# Reading a Nanobody Interface on a DUF5335 Protein

The target is a DUF5335 family protein from Acidobacteriota, and the sequence shown may be only one domain of it. The family's name marks it as a domain of unknown function.

Target sequence: MTQTGKRHSWSTFLKFFSQQYQGRKTRIGVFEDGNDYWLESGLPLTGIDIDTHSDEPEVEIILGSFTHRVVNVRSITIHFSQSGEEDGIDVTSFDGKNTILRFEDV

The site joins three surfaces. A helix offers W10, F13 and F16, with polar Q20 farther along; two strand residues, I78 and F80, add more greasy surface; and a loop carries G84 and the acidic pair E85 and E86.

The binder is a nanobody, numbered here sequentially along its chain.

Starting binder sequence: QVQLVESGGGLVQAEGSLRLSCLVSGDDVDLLLAGWYRQAPGKQREFVARIFLEDDIGYADSVRGRFTISKDNSKKTLYLQMGSLQPEDTAVYYCRLSQFGVYWGQGTQVTVSS

Computed backbone of the complex, before any changes:
Amino acid sequence: MTQTGKRHSWSTFLKFFSQQYQGRKTRIGVFEDGNDYWLESGLPLTGIDIDTHSDEPEVEIILGSFTHRVVNVRSITIHFSQSGEEDGIDVTSFDGKNTILRFEDV
Amino acid sequence: QVQLVESGGGLVQAEGSLRLSCLVSGDDVDLLLAGWYRQAPGKQREFVARIFLEDDIGYADSVRGRFTISKDNSKKTLYLQMGSLQPEDTAVYYCRLSQFGVYWGQGTQVTVSS
């Protein structure tokens, strides 16, 4: 369970995640009310940042030249592979959209 | 510099209990994402339990209900309370920390006799 009130801890984790897995091939998709689609695939992880300037954080996902921003973030969840290693994140916004980032080569 | 040292392993009878500890040393460590893994001879290392922050806890299905992960941030120590131990729990147990990088301990042997 991840709360937006823990923004500093998420900033620390996302910095670790971005540095540790930089360049890893990813896919990214957005899911809402049965509207499921993958936005991009095969793109290298460059970084993930959380912006805490407002009452609700924003998450920016940078995959090479592709940038995706999630506004009004409700929660972030770490996804773990079957071997137990972190291999992605889920970002849920208050509007019900769930943004899914996953490593492709796991 | 981050170092992890496991302790508390040993020989125990089936249905017995053990408590493992992982002492973490290093400046500015707060046990952000920490976990326990195990490796039996001839097998791949497998996930046992993890804790993220204070309350985001996950377990492998094989240990759910028998093992409890916890931590004490003031002592920089991660714990694994193991109950109802069975011979298949025999392995070297490792702690892992993800914060400034991925860090592993050297492991502690747990042997469960029938």

In this first baseline, the binder's F52 sits against the target's W10, F13 and I78, L33 meets F13 and F80, and R96 forms a salt bridge with E86. Every structure and every effect on binding described here comes from a prediction model's assessment of the interface, not from a laboratory measurement.

## The second loop and the helix

What happens if the second loop changes at two places, F52P and D56F? F52 lies on the target's greasy surface, while D56 makes only slight contact with M1.

Result: the variant comes out far behind in the prediction, and the baseline stands. The model finds no reliable placement for it, so its new contacts can't be read. Proline is smaller than phenylalanine and has no aromatic ring, which may cost the grip on W10, F13 and I78, but D56F could share the blame.

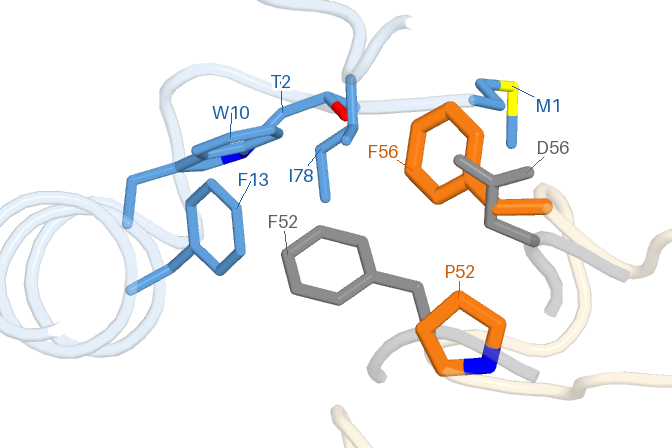
Close-up of F52P and D56F, with the old side chains gray, the new ones orange and target residues M1, T2, W10, F13 and I78 blue. These views use one predicted model apiece and draw its polar contacts as dashes; some don't hold up in repeat predictions, and the text doesn't count them.

Now take L53M in the second loop with S98L in the third. L53 touches the target's K6 and S9; S98 touches F16 and hydrogen-bonds to E86. Is a greasy side chain at 98 worth a lost hydrogen bond?

Result: this variant is a far better predicted binder, and both changes are carried forward. M53 keeps K6 and S9 and adds W10, while L98 now meets F13, Q20 and the edge of E86. Leucine probably suits F13 better than polar serine does, though the two changes aren't separated.

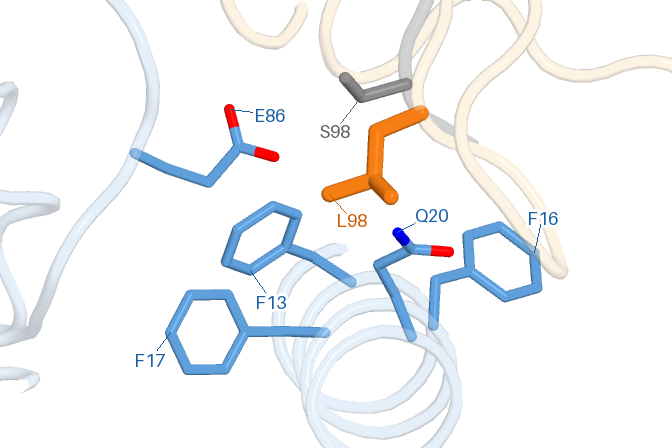
Close-up of S98L, with target residues F13, F16, F17, Q20 and E86.

## The acidic loop and the first loop

What if the charge at 96 is reversed? The variant pairs R96E with G101A, both in the third loop. R96 lies along the target's E85 and bridges to E86; G101 has only a light touch on Q20.

Result: the pair is predicted to be very harmful, so the baseline stays. No dependable pose emerges. Glutamate facing two glutamates should repel them, a likely reason, although G101A is untested alone.

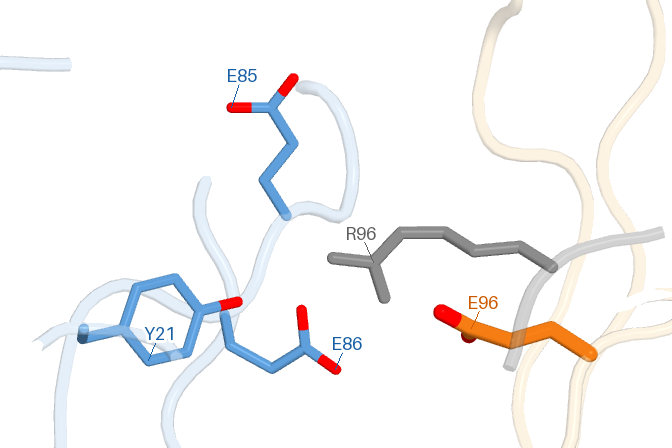
Close-up of R96E, with target residues Y21, E85 and E86.

Can the first loop do without its side chain at 33? L33G removes a leucine that touches the target's F13, F80 and E86, and G101D puts an acid near Q20.

Result: the variant falls far behind in the prediction and is dropped, again without a trustworthy pose. Glycine offers no greasy side chain to F13 and F80, which may matter most, but G101D could also contribute.

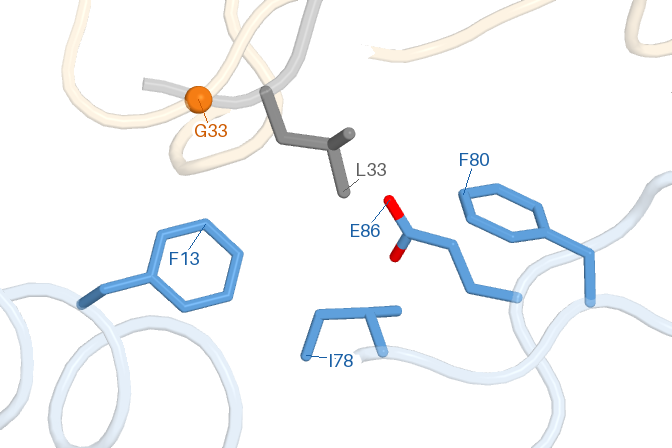
Close-up of L33G, with target residues F13, I78, F80 and E86.

## The greasy patch, from I78 to F16

Must the binder's two phenylalanines be aromatic? F52L and F100L test both at once: F52 covers the target's W10, F13 and I78, and F100 rests on F16.

Result: this is a poorer predicted binder, and the baseline is kept. L52 holds F13 and I78 but loses W10, while L100 still reaches F16. The missing ring at 52 may explain part of the drop; Y37 and R96 also let go of E85.

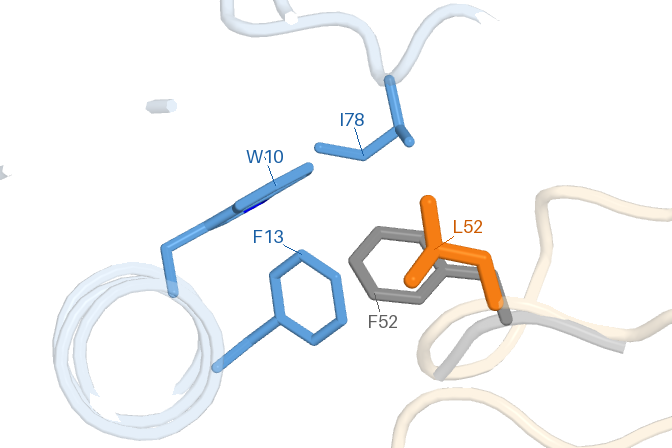
Close-up of F52L, with target residues W10, F13 and I78.

What does a branched side chain do at 100? F100I is joined by D30S in the first loop, where D30 lightly touches the target's T12.

Result: the variant comes out behind in the prediction, so neither change is kept. I100 still contacts F16, and S30 makes only a faint contact there. Losing aromatic surface against F16 is a plausible cause, but the pairing leaves it unproven.

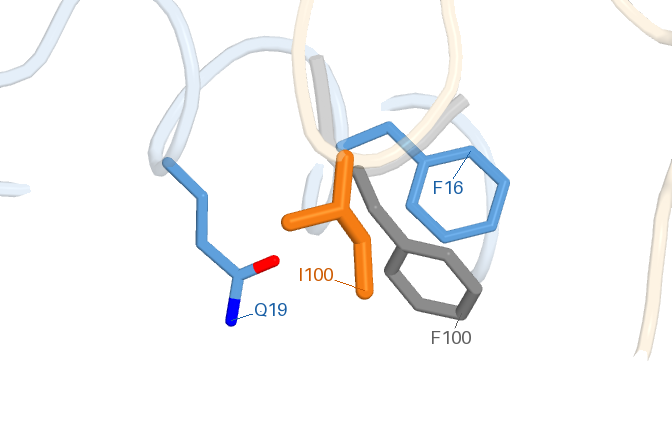
Close-up of F100I, with target residues F16 and Q19.

Would a long, flexible side chain serve better at 52? F52M comes with F100L, so only residue 52 differs from the earlier double-leucine variant.

Result: the variant is predicted to be severely harmful, and the baseline stands. M52 keeps W10, F13 and I78, yet the outcome is worse than with L52. The listed contacts don't explain that gap.

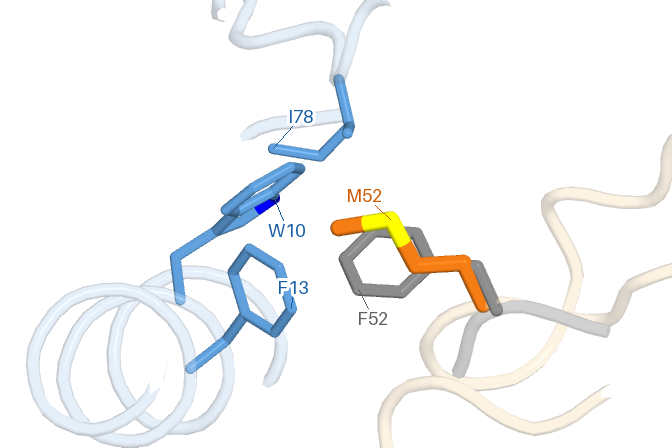
Close-up of F52M, with target residues W10, F13 and I78.

## The acidic loop and the third loop

Can histidine stand in for arginine? R96H alters the residue facing the target's E85 and E86, while E54D shortens an acid in the second loop that has no steady contact with the target.

Result: the variant is a far poorer predicted binder and is set aside, with no reliable pose to inspect. Histidine is shorter and usually less positively charged than arginine, so it probably answers the acidic pair less well. E54D remains a possible contributor.

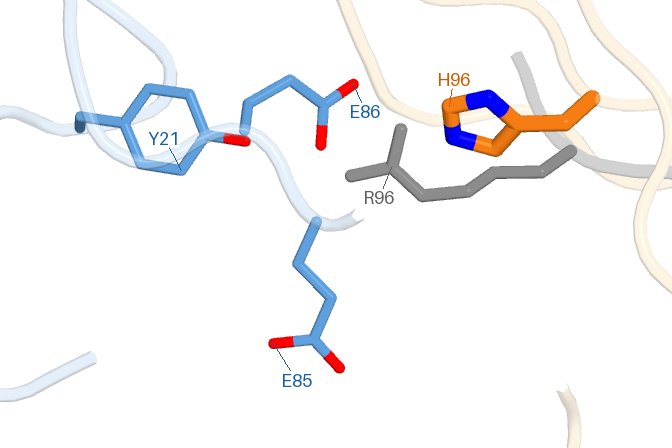
Close-up of R96H, with target residues Y21, E85 and E86.

What if the third loop trades grease for hydrogen bonds? L98S and F100G replace side chains that meet the target's F13, Q20 and E86, and F16, respectively.

Result: the prediction puts this variant far behind, and the baseline remains. S98 hydrogen-bonds to Q20 and E86, and the backbones of G100 and G101 bond to Q20, but contact with F13 and F16 through these two side chains is gone. The new polar contacts apparently don't repay the lost greasy surface.

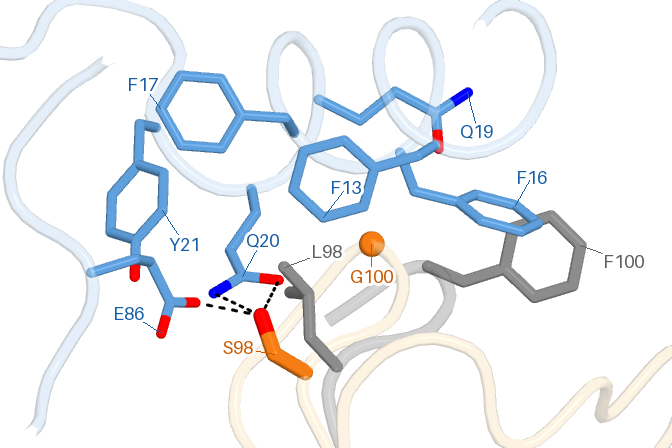
Close-up of L98S and F100G, with target residues F13, F16, F17, Q19, Q20, Y21 and E86.

How small can residue 52 become? F52V is paired with V102M, at the end of the third loop, where V102 touches the target's Q20 and its backbone hydrogen-bonds there.

Result: the pair is predicted to be strongly harmful, and neither change is carried forward. V52 reaches only F80, and M102 has no steady contact. Valine may be too small to cover the surface phenylalanine covers, though the loss at Q20 is just as visible.

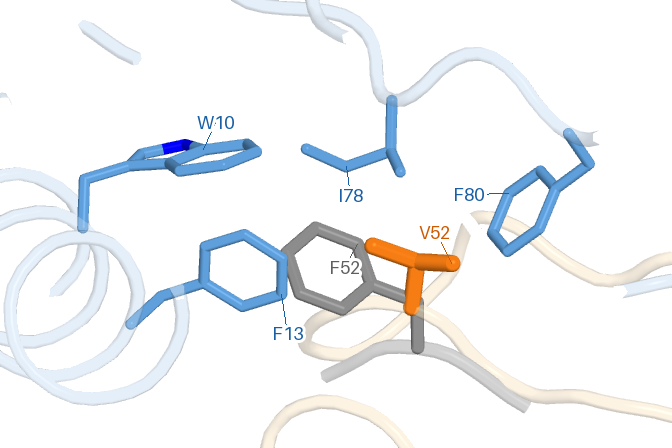
Close-up of F52V, with target residues W10, F13, I78 and F80.

## The rim at Q20 and the helix face

Can changes at the rim matter without a strong contact of their own? G58D lies in the second loop, away from the target, and G101R puts a long, positive side chain near Q20.

Result: the variant comes out ahead in the prediction, and both changes join the baseline. D58 touches nothing steadily, and R101 only grazes Q20. The gains appear elsewhere: R50 hydrogen-bonds to the backbone of G84, and R96 to Y21. The direct contacts don't show why these changes would bring that about.

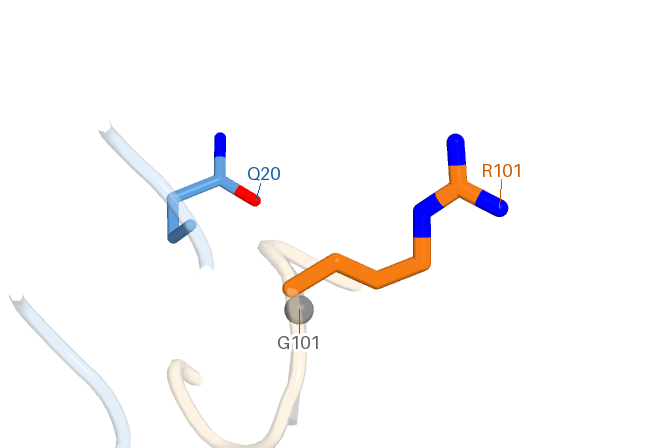
Close-up of G101R, with target residue Q20.

Do close relatives work as well as the originals? R50K keeps a positive charge beside the target's F80 and G84, and L98V keeps a greasy side chain at 98.

Result: this is a far poorer predicted binder, so the baseline stays. K50 retains F80 but loses the bond to G84; V98 leaves F13, Q20 and E86 for F16. Either loss could matter, and the variant can't separate them.

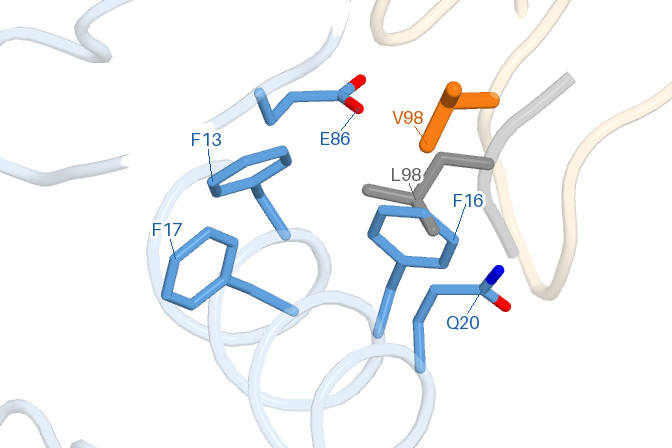
Close-up of L98V, with target residues F13, F16, F17, Q20 and E86.

Is there room for something larger at 33? L33F adds a ring in the first loop, while L98I changes the shape of the third loop's leucine.

Result: the variant falls far behind in the prediction and is dropped. The whole pose shifts: F33 meets S9, W10, F13 and I78 but gives up F80, and L32 loses T12 and F13. The bulkier ring may force this rearrangement, though L98I could also play a part.

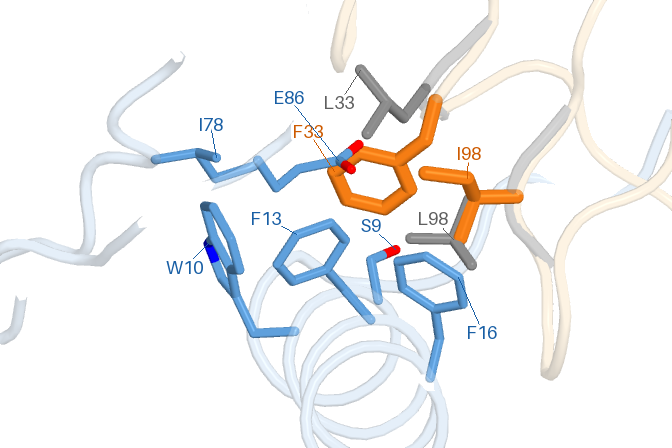
Close-up of L33F and L98I, with target residues S9, W10, F13, F16, I78 and E86.

What if both third-loop side chains are cut back? L98A leaves a small greasy stub, and R101G returns that position to glycine.

Result: the pair is predicted to be harmless, with no real change, and the baseline is retained. A98 swaps F13, Q20 and E86 for F16, and V102 gains F16 too. That new contact may offset some of the loss, so leucine at 98 isn't strictly required.

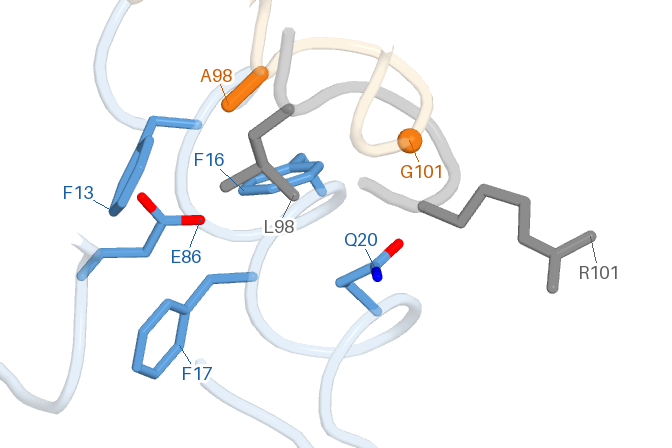
Close-up of L98A and R101G, with target residues F13, F16, F17, Q20 and E86.

Could a long but uncharged side chain replace arginine? R96M and R101M test this at both third-loop arginines; R96 now contacts the target's Y21, E85 and E86, and R101 skims Q20.

Result: the variant is a far poorer predicted binder, and the baseline holds. The pose is too uncertain to read. Methionine can't form the salt bridge with E86, a likely part of the cause, but R101M is also present.

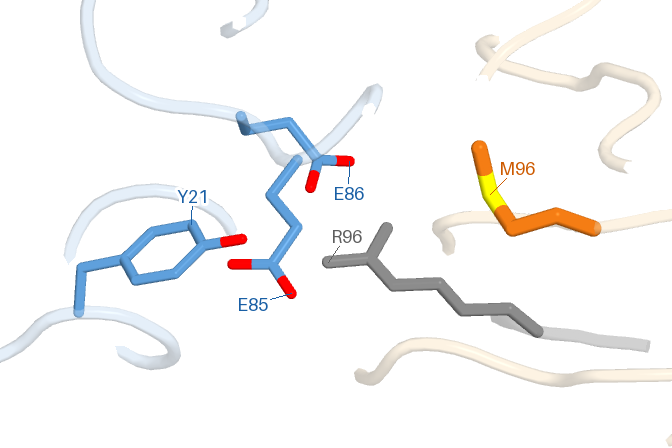
Close-up of R96M, with target residues Y21, E85 and E86.

## The middle of the second loop and the third-loop tip

Does an aromatic ring help at 53? M53Y replaces a residue touching the target's K6, S9 and W10, while V102I slightly enlarges the one at Q20.

Result: the variant comes out behind in the prediction, and the baseline is unchanged. Y53 keeps K6 and S9 but loses W10; I102 preserves both contacts with Q20. The lost W10 contact may count, as may D30 and L32 coming away from F16.

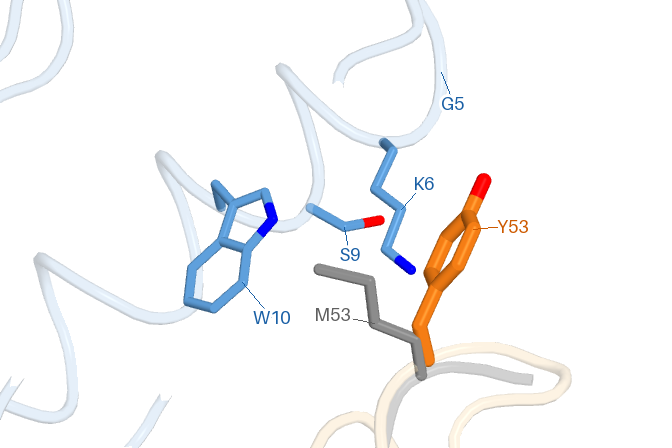
Close-up of M53Y, with target residues G5, K6, S9 and W10.

And if 52 stays aromatic but gains a hydroxyl? F52Y is joined by Q99Y, which puts a ring against the target's F16 in place of a polar chain.

Result: this is a better predicted binder, and both changes are carried forward. Y52 gives up W10 and F13 for I78 and F80, while M53 picks up F13. Y99 stays on F16, where an aromatic side chain probably suits the phenylalanine better than glutamine does.

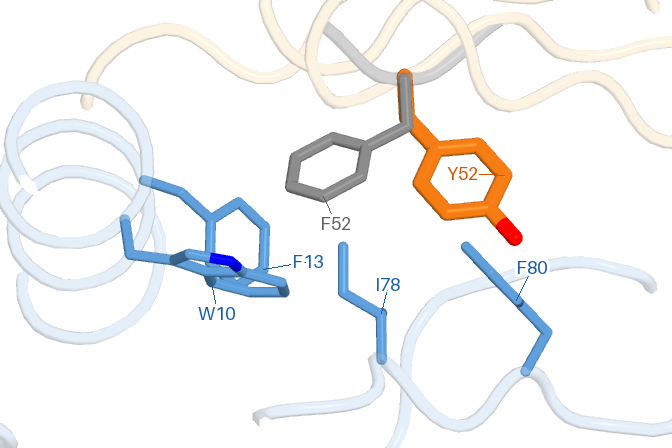
Close-up of F52Y, with target residues W10, F13, I78 and F80.

That last variant is the overall best, predicted to bind far better than the start. It carries F52Y, L53M, G58D, S98L, Q99Y and G101R.

Final binder sequence: QVQLVESGGGLVQAEGSLRLSCLVSGDDVDLLLAGWYRQAPGKQREFVARIYMEDDIDYADSVRGRFTISKDNSKKTLYLQMGSLQPEDTAVYYCRLLYFRVYWGQGTQVTVSS

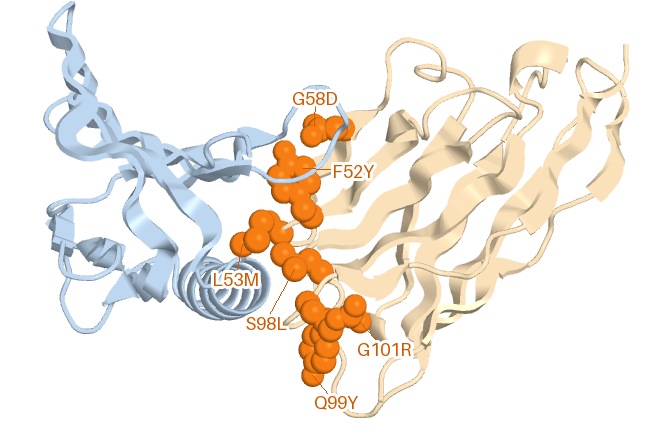
The whole final complex, with the target pale blue, the binder pale orange and the side chains that differ from the start shown as orange spheres.

## What this target wants from a binder

The predictions favor greasy contact across the helix and strands, anchored by positive charge at the acidic loop. All changes came in pairs, so each lesson is provisional.

At 52, they favor an aromatic side chain: tyrosine appears in a better variant, while proline, leucine, methionine and valine all appear in poorer ones. At 100, phenylalanine is the safe choice against F16, since leucine, isoleucine and glycine never accompany a gain. Leucine at 33 is likewise best left alone; neither glycine nor phenylalanine fares well.

At 96, arginine is the clearest preference. Glutamate, histidine and methionine all accompany large predicted losses opposite E85 and E86. Arginine at 50 also looks worth keeping, for F80 and the backbone of G84, though only lysine was tried.

At 98, leucine is favored over serine, but alanine in a neutral pair shows some tolerance; valine and isoleucine appear only in poor variants. Methionine at 53 and tyrosine at 99 arrive with gains, and valine at 102 has no better replacement here. At 101, arginine comes with a gain, yet glycine returns in the neutral pair, so its value is unsettled.

The things to avoid are acid facing the acidic loop, lost greasy surface over F13 and F16, and the assumption that more contacts always mean a better predicted binder.